# Designing a nanobody against a Jiangella anatolica nuclease toxin domain

The target is an HNH/Endo VII superfamily nuclease toxins domain-containing protein from Jiangella anatolica.

Target sequence: MCGTPAPNLTPEGAGRSGAFNQAKRDSGVPTSMSPSRVLPNVNKRDKVQPGRRYEWDLPSAGGGTRTVVIRDDSKGHFWGPGNSQNRGPHFNTQDGGHYDY

Starting nanobody, numbered sequentially along the chain: QVQLQESGGGLVQAGGSLRLSCAASGSISSFDIVGWYRQAPGKQRELVAHSGRDGGTYYADSVKGRFTISRDNAKNTVYLQMNSLKPEDTAVYYCNARKFTSNGNEYPYWGQGTQVTVSS

Folding the sequences together gives this model.
Amino acid sequence: MCGTPAPNLTPEGAGRSGAFNQAKRDSGVPTSMSPSRVLPNVNKRDKVQPGRRYEWDLPSAGGGTRTVVIRDDSKGHFWGPGNSQNRGPHFNTQDGGHYDY
Amino acid sequence: QVQLQESGGGLVQAGGSLRLSCAASGSISSFDIVGWYRQAPGKQRELVAHSGRDGGTYYADSVKGRFTISRDNAKNTVYLQMNSLKPEDTAVYYCNARKFTSNGNEYPYWGQGTQVTVSS
């Protein structure tokens, strides 16, 4: 069902750095923490896209390590005029959050 | 929990060849993307090659024509054939697998790495 785009979770007026910091906060990543890795943005069809993937290795509450991923789709996506899924540049979190910038 | 284990690294003379293997404890056909990254000391980890579920491949410009990625789903193994090796190929090579959920959420899995050293 094609419907309303996912809501933008970026604080009003925050710009790209604010969008990124909000995505980090919502993902449990301290905003001062540098990524463990910065990798190319590879989509699920195996194609390198504009943007980056940021990964953090964080402690898990039960011990061990969990990897948090924030994807930067720096060019957004366009499906044609009037398509409700069209979206400008944004970050995505693993729980499906979208952070426009 | 899927585990990835690399093997096949070692010391090799420039111009030589190595084949890296990455054995998965689960089915590699369940991943959307499998591939190889490498990291030299003091540098960021970089993508070397990857293979998608539909058989598409990607190679970094620095390795095109010299490296070949392949997979054997029956053996749950991903390979990197590295030919015409150069000293600048020296790095720890990491196997990576990525799964996307139906909501588009990404979950990466990393191996422990295998050292490749290319001497003059």

Every structure and binding effect here is a computational prediction, with no experimental measurement behind it.

## 1. What do histidines in place of Gly56 and Asn105 do?

The binder's Gly56 grazes the target's Asp46, while Asn105 rests on the target's Gln94 and hydrogen-bonds to its backbone. Computed binding is essentially unchanged, so the starting design remains the parent sequence. His105 keeps that bond and also reaches the target's Asp95, while His56 stays peripheral.

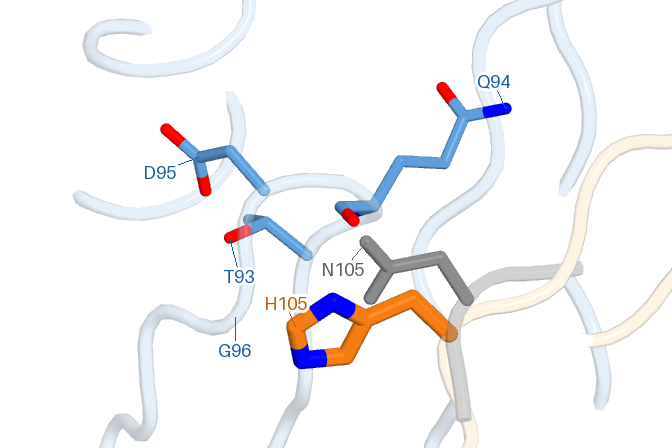
Histidine (orange) in place of Asn105 (gray), with the target's Thr93, Gln94, Asp95 and Gly96 in blue. Dashes in these pictures mark polar contacts in a single prediction; some don't hold up in repeat predictions, and the text doesn't count them.

## 2. How about leucine in place of Gly56 and asparagine in place of Pro108?

Gly56 makes little contact, whereas Pro108, in CDR3, lies against the target's strand residues Glu55, Thr67 and Val69. The pair is predicted to destabilize the complex severely, and no reliable pose emerges. Losing proline's compact ring is a plausible cause, though leucine may contribute.

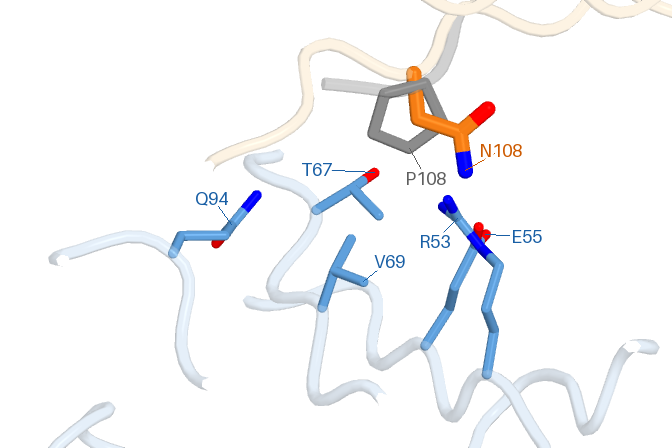
Asparagine in place of Pro108, overlaid on the parent pose near the target's Glu55, Thr67 and Val69.

## 3. What does arginine in place of Pro108 do alone?

Pro108 sits on the target's Glu55, Thr67 and Val69. Computed binding drops sharply, leaving no dependable pose. Arginine could in principle pair with Glu55, but proline's fit or its stiffening of the loop probably matters more.

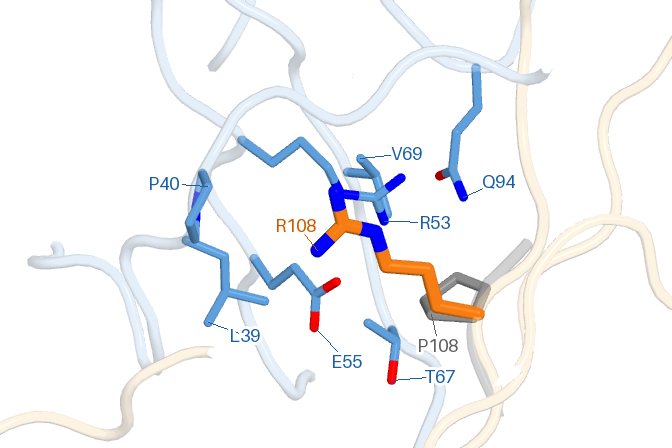
Arginine in place of Pro108, overlaid on the parent pose near the target's Arg53, Glu55, Thr67 and Val69.

## 4. Does threonine in place of Ser51 matter?

Ser51, in CDR2, only brushes the target's Asp46. The predicted effect is negligible, and the parent sequence stays. Threonine is equally marginal, so its extra methyl group seems to add little.

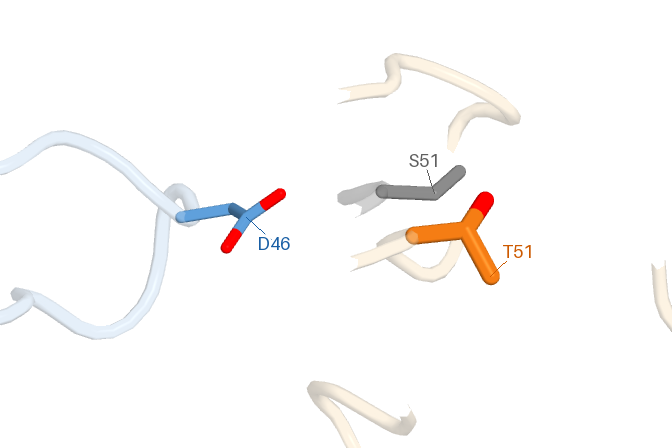
Threonine in place of Ser51, with the target's Asp46.

## 5. What happens with lysine in place of Tyr58?

Tyr58, in CDR2, leans on the target's Val48. The substitution is expected to hurt badly, and the model finds no convincing pose. A flexible, charged chain is probably a poor stand-in for an aromatic ring against valine.

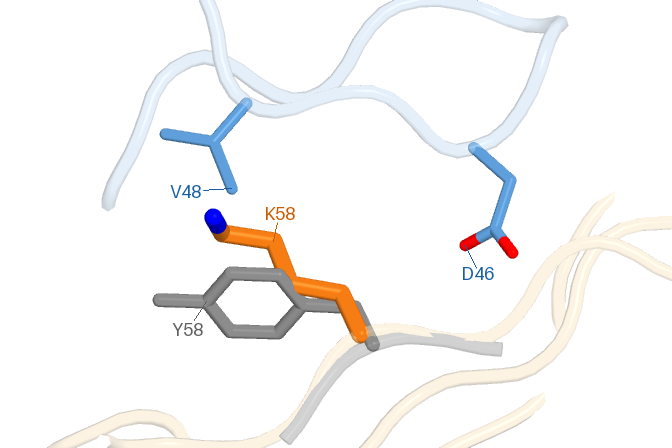
Lysine in place of Tyr58, overlaid on the parent pose beside the target's Asp46 and Val48.

## 6. What about threonine in place of Gly104?

Gly104, in CDR3, skims the target's Arg71. Computed binding goes up, and this design becomes the parent sequence. Thr104 settles against the target's Asn92, while the binder's Asp32 and Phe100 gain contacts with the target's Lys44 and Asn43, respectively. Threonine likely fills unused space and steadies the loop.

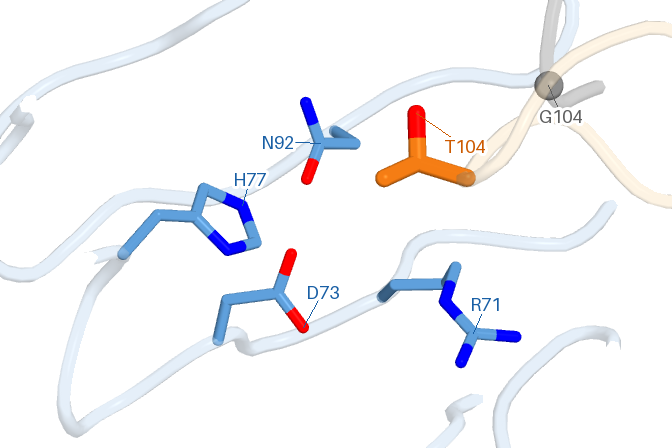
Threonine in place of Gly104, among the target's Arg71, Asp73, His77 and Asn92.

## 7. What follows from glutamate in place of Gly52, glycine in place of Arg98 and asparagine in place of Thr104?

Gly52's backbone hydrogen-bonds to the target's Asp46. Arg98 bonds to the target's Val42 backbone and lies against Arg53, and Thr104 touches the target's Asn92. The substitutions are predicted to destabilize the complex greatly, with no trustworthy pose. Placing an acid near Asp46 and removing the arginine side chain are both possible causes.

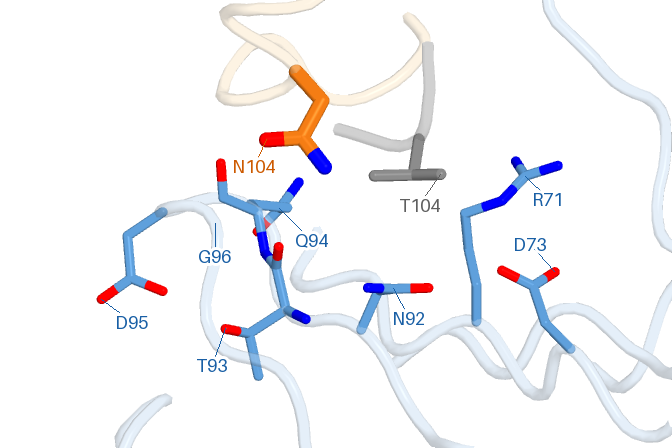
Asparagine in place of Thr104, overlaid on the parent pose near the target's Arg71, Asn92 and Gln94.

## 8. What comes of tyrosine in place of Ser51, tryptophan in place of Glu106 and threonine in place of Tyr107?

Ser51 is peripheral, Glu106 forms salt bridges with the target's Arg53 and Arg71, and Tyr107 rests on the target's Gln94. Computed binding holds about level, so the parent sequence is kept.

The pose shifts. Trp106 lies against the target's Val42, Asn43 and Arg53, Thr107 hydrogen-bonds to Gln94, and Tyr51 has no lasting contact. The binder's Arg98 also pairs with the target's Asp46. These gains may offset the lost salt bridges.

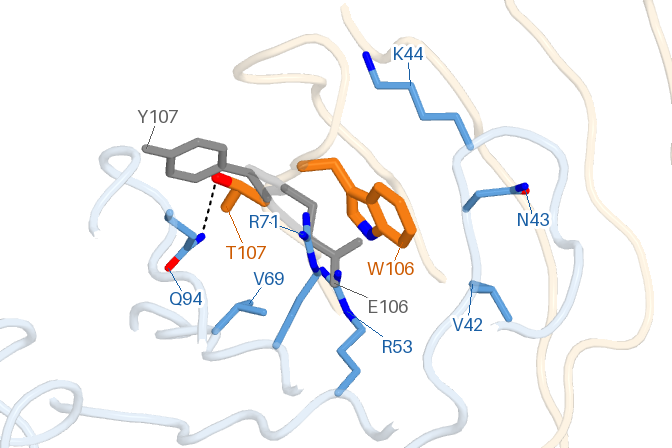
Tryptophan in place of Glu106 and threonine in place of Tyr107, with the target's Val42, Asn43, Arg53 and Gln94.

## 9. How do glutamate in place of Phe100 and asparagine in place of Thr101 fare?

Phe100 covers the target's Asn43 and Lys44, while Thr101 has no consistent partner. The pair is expected to hurt considerably, and no pose is credible. The ring may offer packing that a possible charge pair with Lys44 cannot replace, but neither substitution is tested alone.

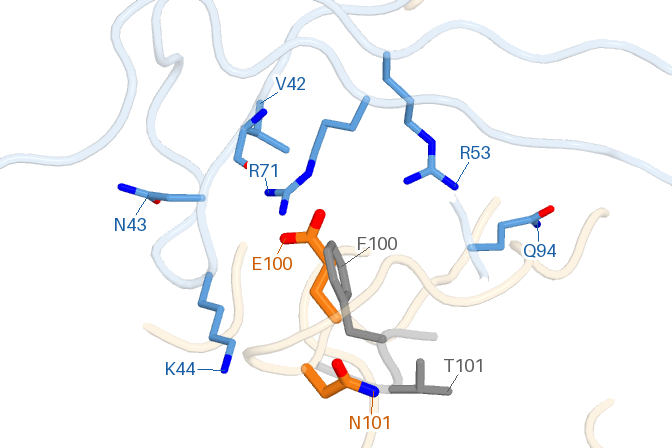
Glutamate in place of Phe100 and asparagine in place of Thr101, near the target's Asn43, Lys44 and Gln94.

## 10. What about arginine in place of His50, lysine in place of Ser51 and aspartate in place of Glu106?

His50 touches the target's Val42 and hydrogen-bonds to the backbone of Asp46, which Ser51 grazes. Glu106 pairs with the target's Arg53 and Arg71 but lies close to the like-charged Glu55. The combination is predicted to stabilize the complex substantially and becomes the parent sequence.

Arg50 forms a salt bridge with the target's Asp46, while Lys51 finds no steady partner. The shorter Asp106 keeps the Arg53 bridge without crowding Glu55, and the binder's Thr104 now hydrogen-bonds to the target's Arg71. Better charge matching is a likely explanation, though no single substitution can take the credit.

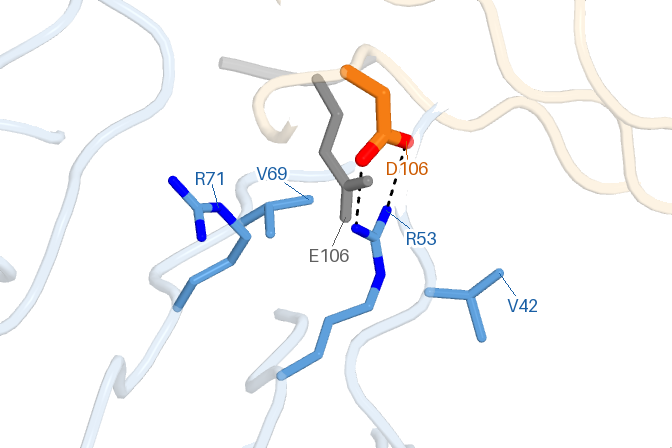
Aspartate in place of Glu106, with the target's Val42, Arg53, Val69 and Arg71.

## 11. What happens with glutamine in place of Phe100, tryptophan in place of Asn105 and serine in place of Pro108?

Phe100 contacts the target's Asn43 and Lys44, Asn105 hydrogen-bonds to the target's Arg71 and Thr93 backbone, and Pro108 sits on the target's Thr67 and Val69. Computed binding falls steeply, and the pose becomes uncertain. Losing proline could be enough, judging from design 3, although the other substitutions also disturb contacts.

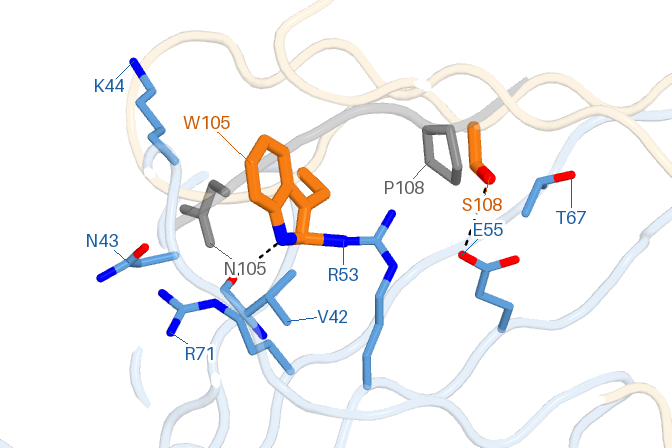
Tryptophan in place of Asn105 and serine in place of Pro108, with the target's Arg53, Glu55, Thr67 and Arg71.

## 12. And aspartate in place of Thr104, leucine in place of Asn105 and glutamine in place of Pro108?

Thr104 and Asn105 both hydrogen-bond to the target's Arg71, and Pro108 meets the target's Thr67 and Val69. A large destabilization is predicted, with no reliable pose. Leucine's side chain cannot hydrogen-bond and proline is gone again, so either could be responsible.

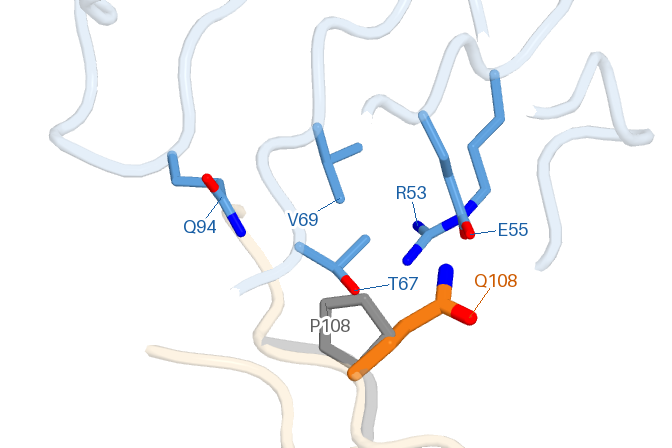
Glutamine in place of Pro108, overlaid on the parent pose near the target's Glu55, Thr67 and Val69.

## 13. What do glycine in place of Ile33 and histidine in place of Tyr107 do?

Ile33, in CDR1, presses on the target's Asp46, and Tyr107 on the target's Gln94. The pair is expected to help and is carried forward in the parent sequence.

Both new residues make only faint contact, but the pose shifts. The binder's framework residues Arg45 and Leu47 gain contacts with the target's Leu39 and Pro40, and the backbone of its Thr57 hydrogen-bonds to the target's Lys47. Trimming bulk may let the nanobody seat better.

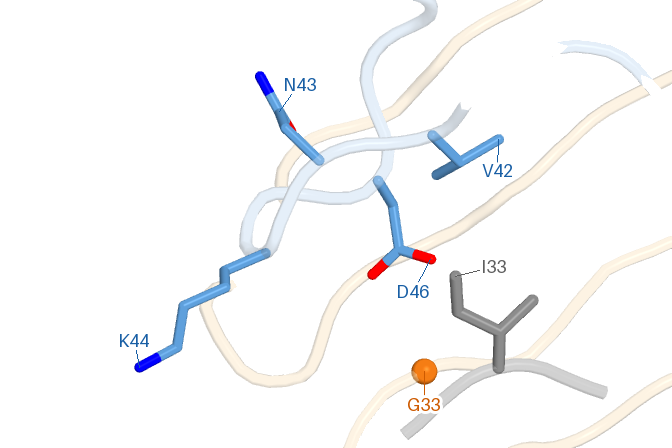
Glycine in place of Ile33, beside the target's Val42, Asn43, Lys44 and Asp46.

## 14. How about leucine in place of Tyr58, glutamate in place of Arg98 and phenylalanine in place of Thr101?

Tyr58 rests on the target's Val48. Arg98 now pairs with the target's Asp46 and bonds to the Asn43 and Lys44 backbone, while Thr101 bonds to the target's Gln94 backbone. Computed binding goes down sharply.

Leu58 touches the target's Val42 instead, and Phe101 has no stable contact. Glu98 pairs with the target's Arg53 but lies near Glu55. That new salt bridge apparently cannot make up for everything lost.

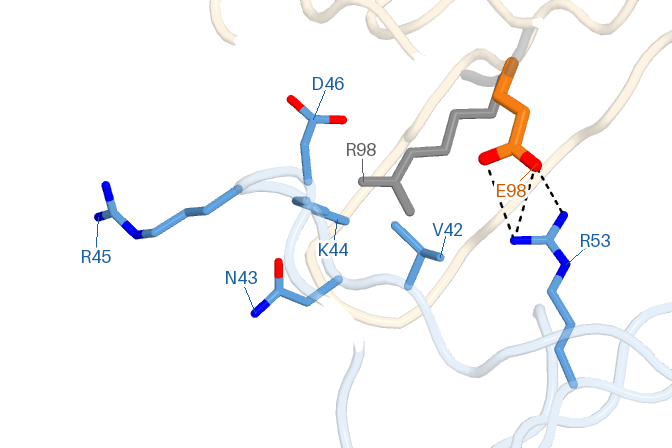
Glutamate in place of Arg98, with the target's Asn43, Lys44, Asp46 and Arg53.

## 15. What results from isoleucine in place of Thr57 and glycine in place of Asp106?

Thr57's backbone bonds to the target's Lys47, while Asp106 pairs with the target's Arg53 and bonds through its backbone to Gln94. The substitutions are expected to hurt a great deal.

Ile57 loses contact, Gly106 makes only a backbone bond to Arg53, and the binder's Thr101 leaves Gln94. The missing salt bridge may matter, especially with none of the compensating packing that tryptophan offered in design 8.

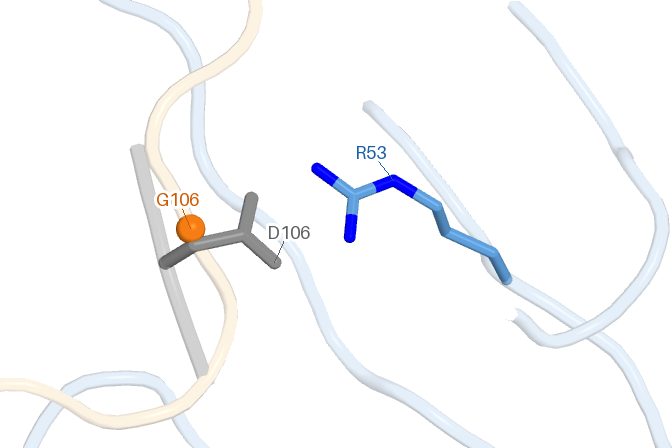
Glycine in place of Asp106, with the target's Arg53.

## 16. What about glutamine in place of Phe100, valine in place of Thr104 and aspartate in place of Asn105?

Phe100 contacts the target's Lys44. Thr104 lies on the target's Asn92 and His98, with a backbone bond to Arg71, and Asn105 bonds to the target's Val69 and Asn92 backbone. Together the substitutions are predicted to destabilize the complex.

Gln100 still touches Lys44, but Val104 and Asp105 barely reach the target. Both resemble their predecessors in shape yet lack side-chain hydrogen-bond donors, which may explain the loop's withdrawal.

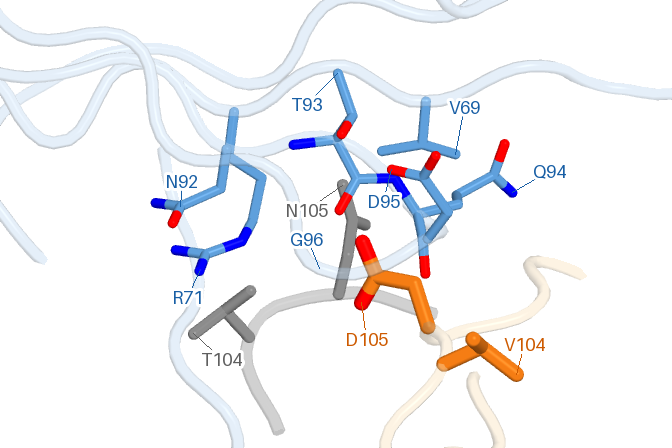
Valine in place of Thr104 and aspartate in place of Asn105, near the target's Val69, Arg71, Asn92 and Gln94.

## 17. What happens with glycine in place of Thr104 and tryptophan in place of Asn105?

Thr104 and Asn105 nestle among the target's Val69, Arg71, Asn92, Thr93, Gln94 and His98. Computed binding declines markedly. Gly104 only skims the target's Lys44 and Gln94, and Trp105 rests on its Asp95. Glycine probably gives up useful packing, while tryptophan may be too large for asparagine's niche.

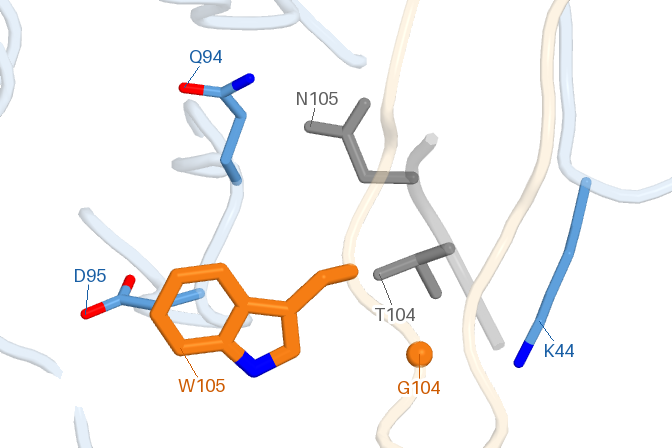
Glycine in place of Thr104 and tryptophan in place of Asn105, with the parent overlaid on the new pose near the target's Lys44, Gln94 and Asp95.

## What does this target want from a binder?

Design 13 is the best overall, with a confidently modelled interface and much better predicted binding than the start. It carries the substitutions Gly33, Arg50, Lys51, Thr104, Asp106 and His107.

Final sequence: QVQLQESGGGLVQAGGSLRLSCAASGSISSFDGVGWYRQAPGKQRELVARKGRDGGTYYADSVKGRFTISRDNAKNTVYLQMNSLKPEDTAVYYCNARKFTSNTNDHPYWGQGTQVTVSS

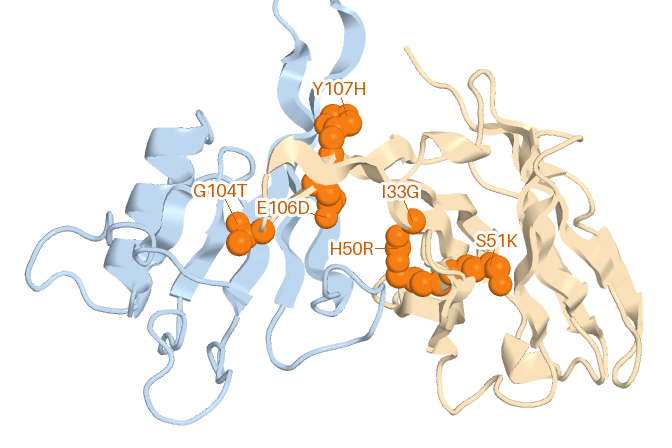
The final complex, with the target in pale blue, the binder in pale orange and side chains that differ from the start as orange spheres.

At the target's loop from Val42 to Val48, the predictions favor arginines at binder positions 50 and 98 to pair with Asp46. Aromatic rings flank them, with the binder's Tyr58 on Val48 and Phe100 on Lys44.

On the target's strands and around Gln94, they favor small polar residues in CDR3: Thr101 by Gln94, Thr104 against Asn92 and His98, Asn105 bonding to the backbone, and Asp106 paired with Arg53. The binder's Pro108 covers the target's Glu55, Thr67 and Val69. Its framework residues Tyr37, Arg45, Leu47 and Trp110, never varied, pack along the target's Arg37, Leu39 and Pro40.

Binder position 51 appears permissive, and less bulk at 33 and 107 is favored as a pair. The clearest things to avoid, by these predictions, are replacing Pro108 and putting lysine at 58. Removing Arg98, putting glycine at 106 or stripping the hydrogen-bond donors from 104 and 105 also looks costly, though that evidence comes only from combined substitutions.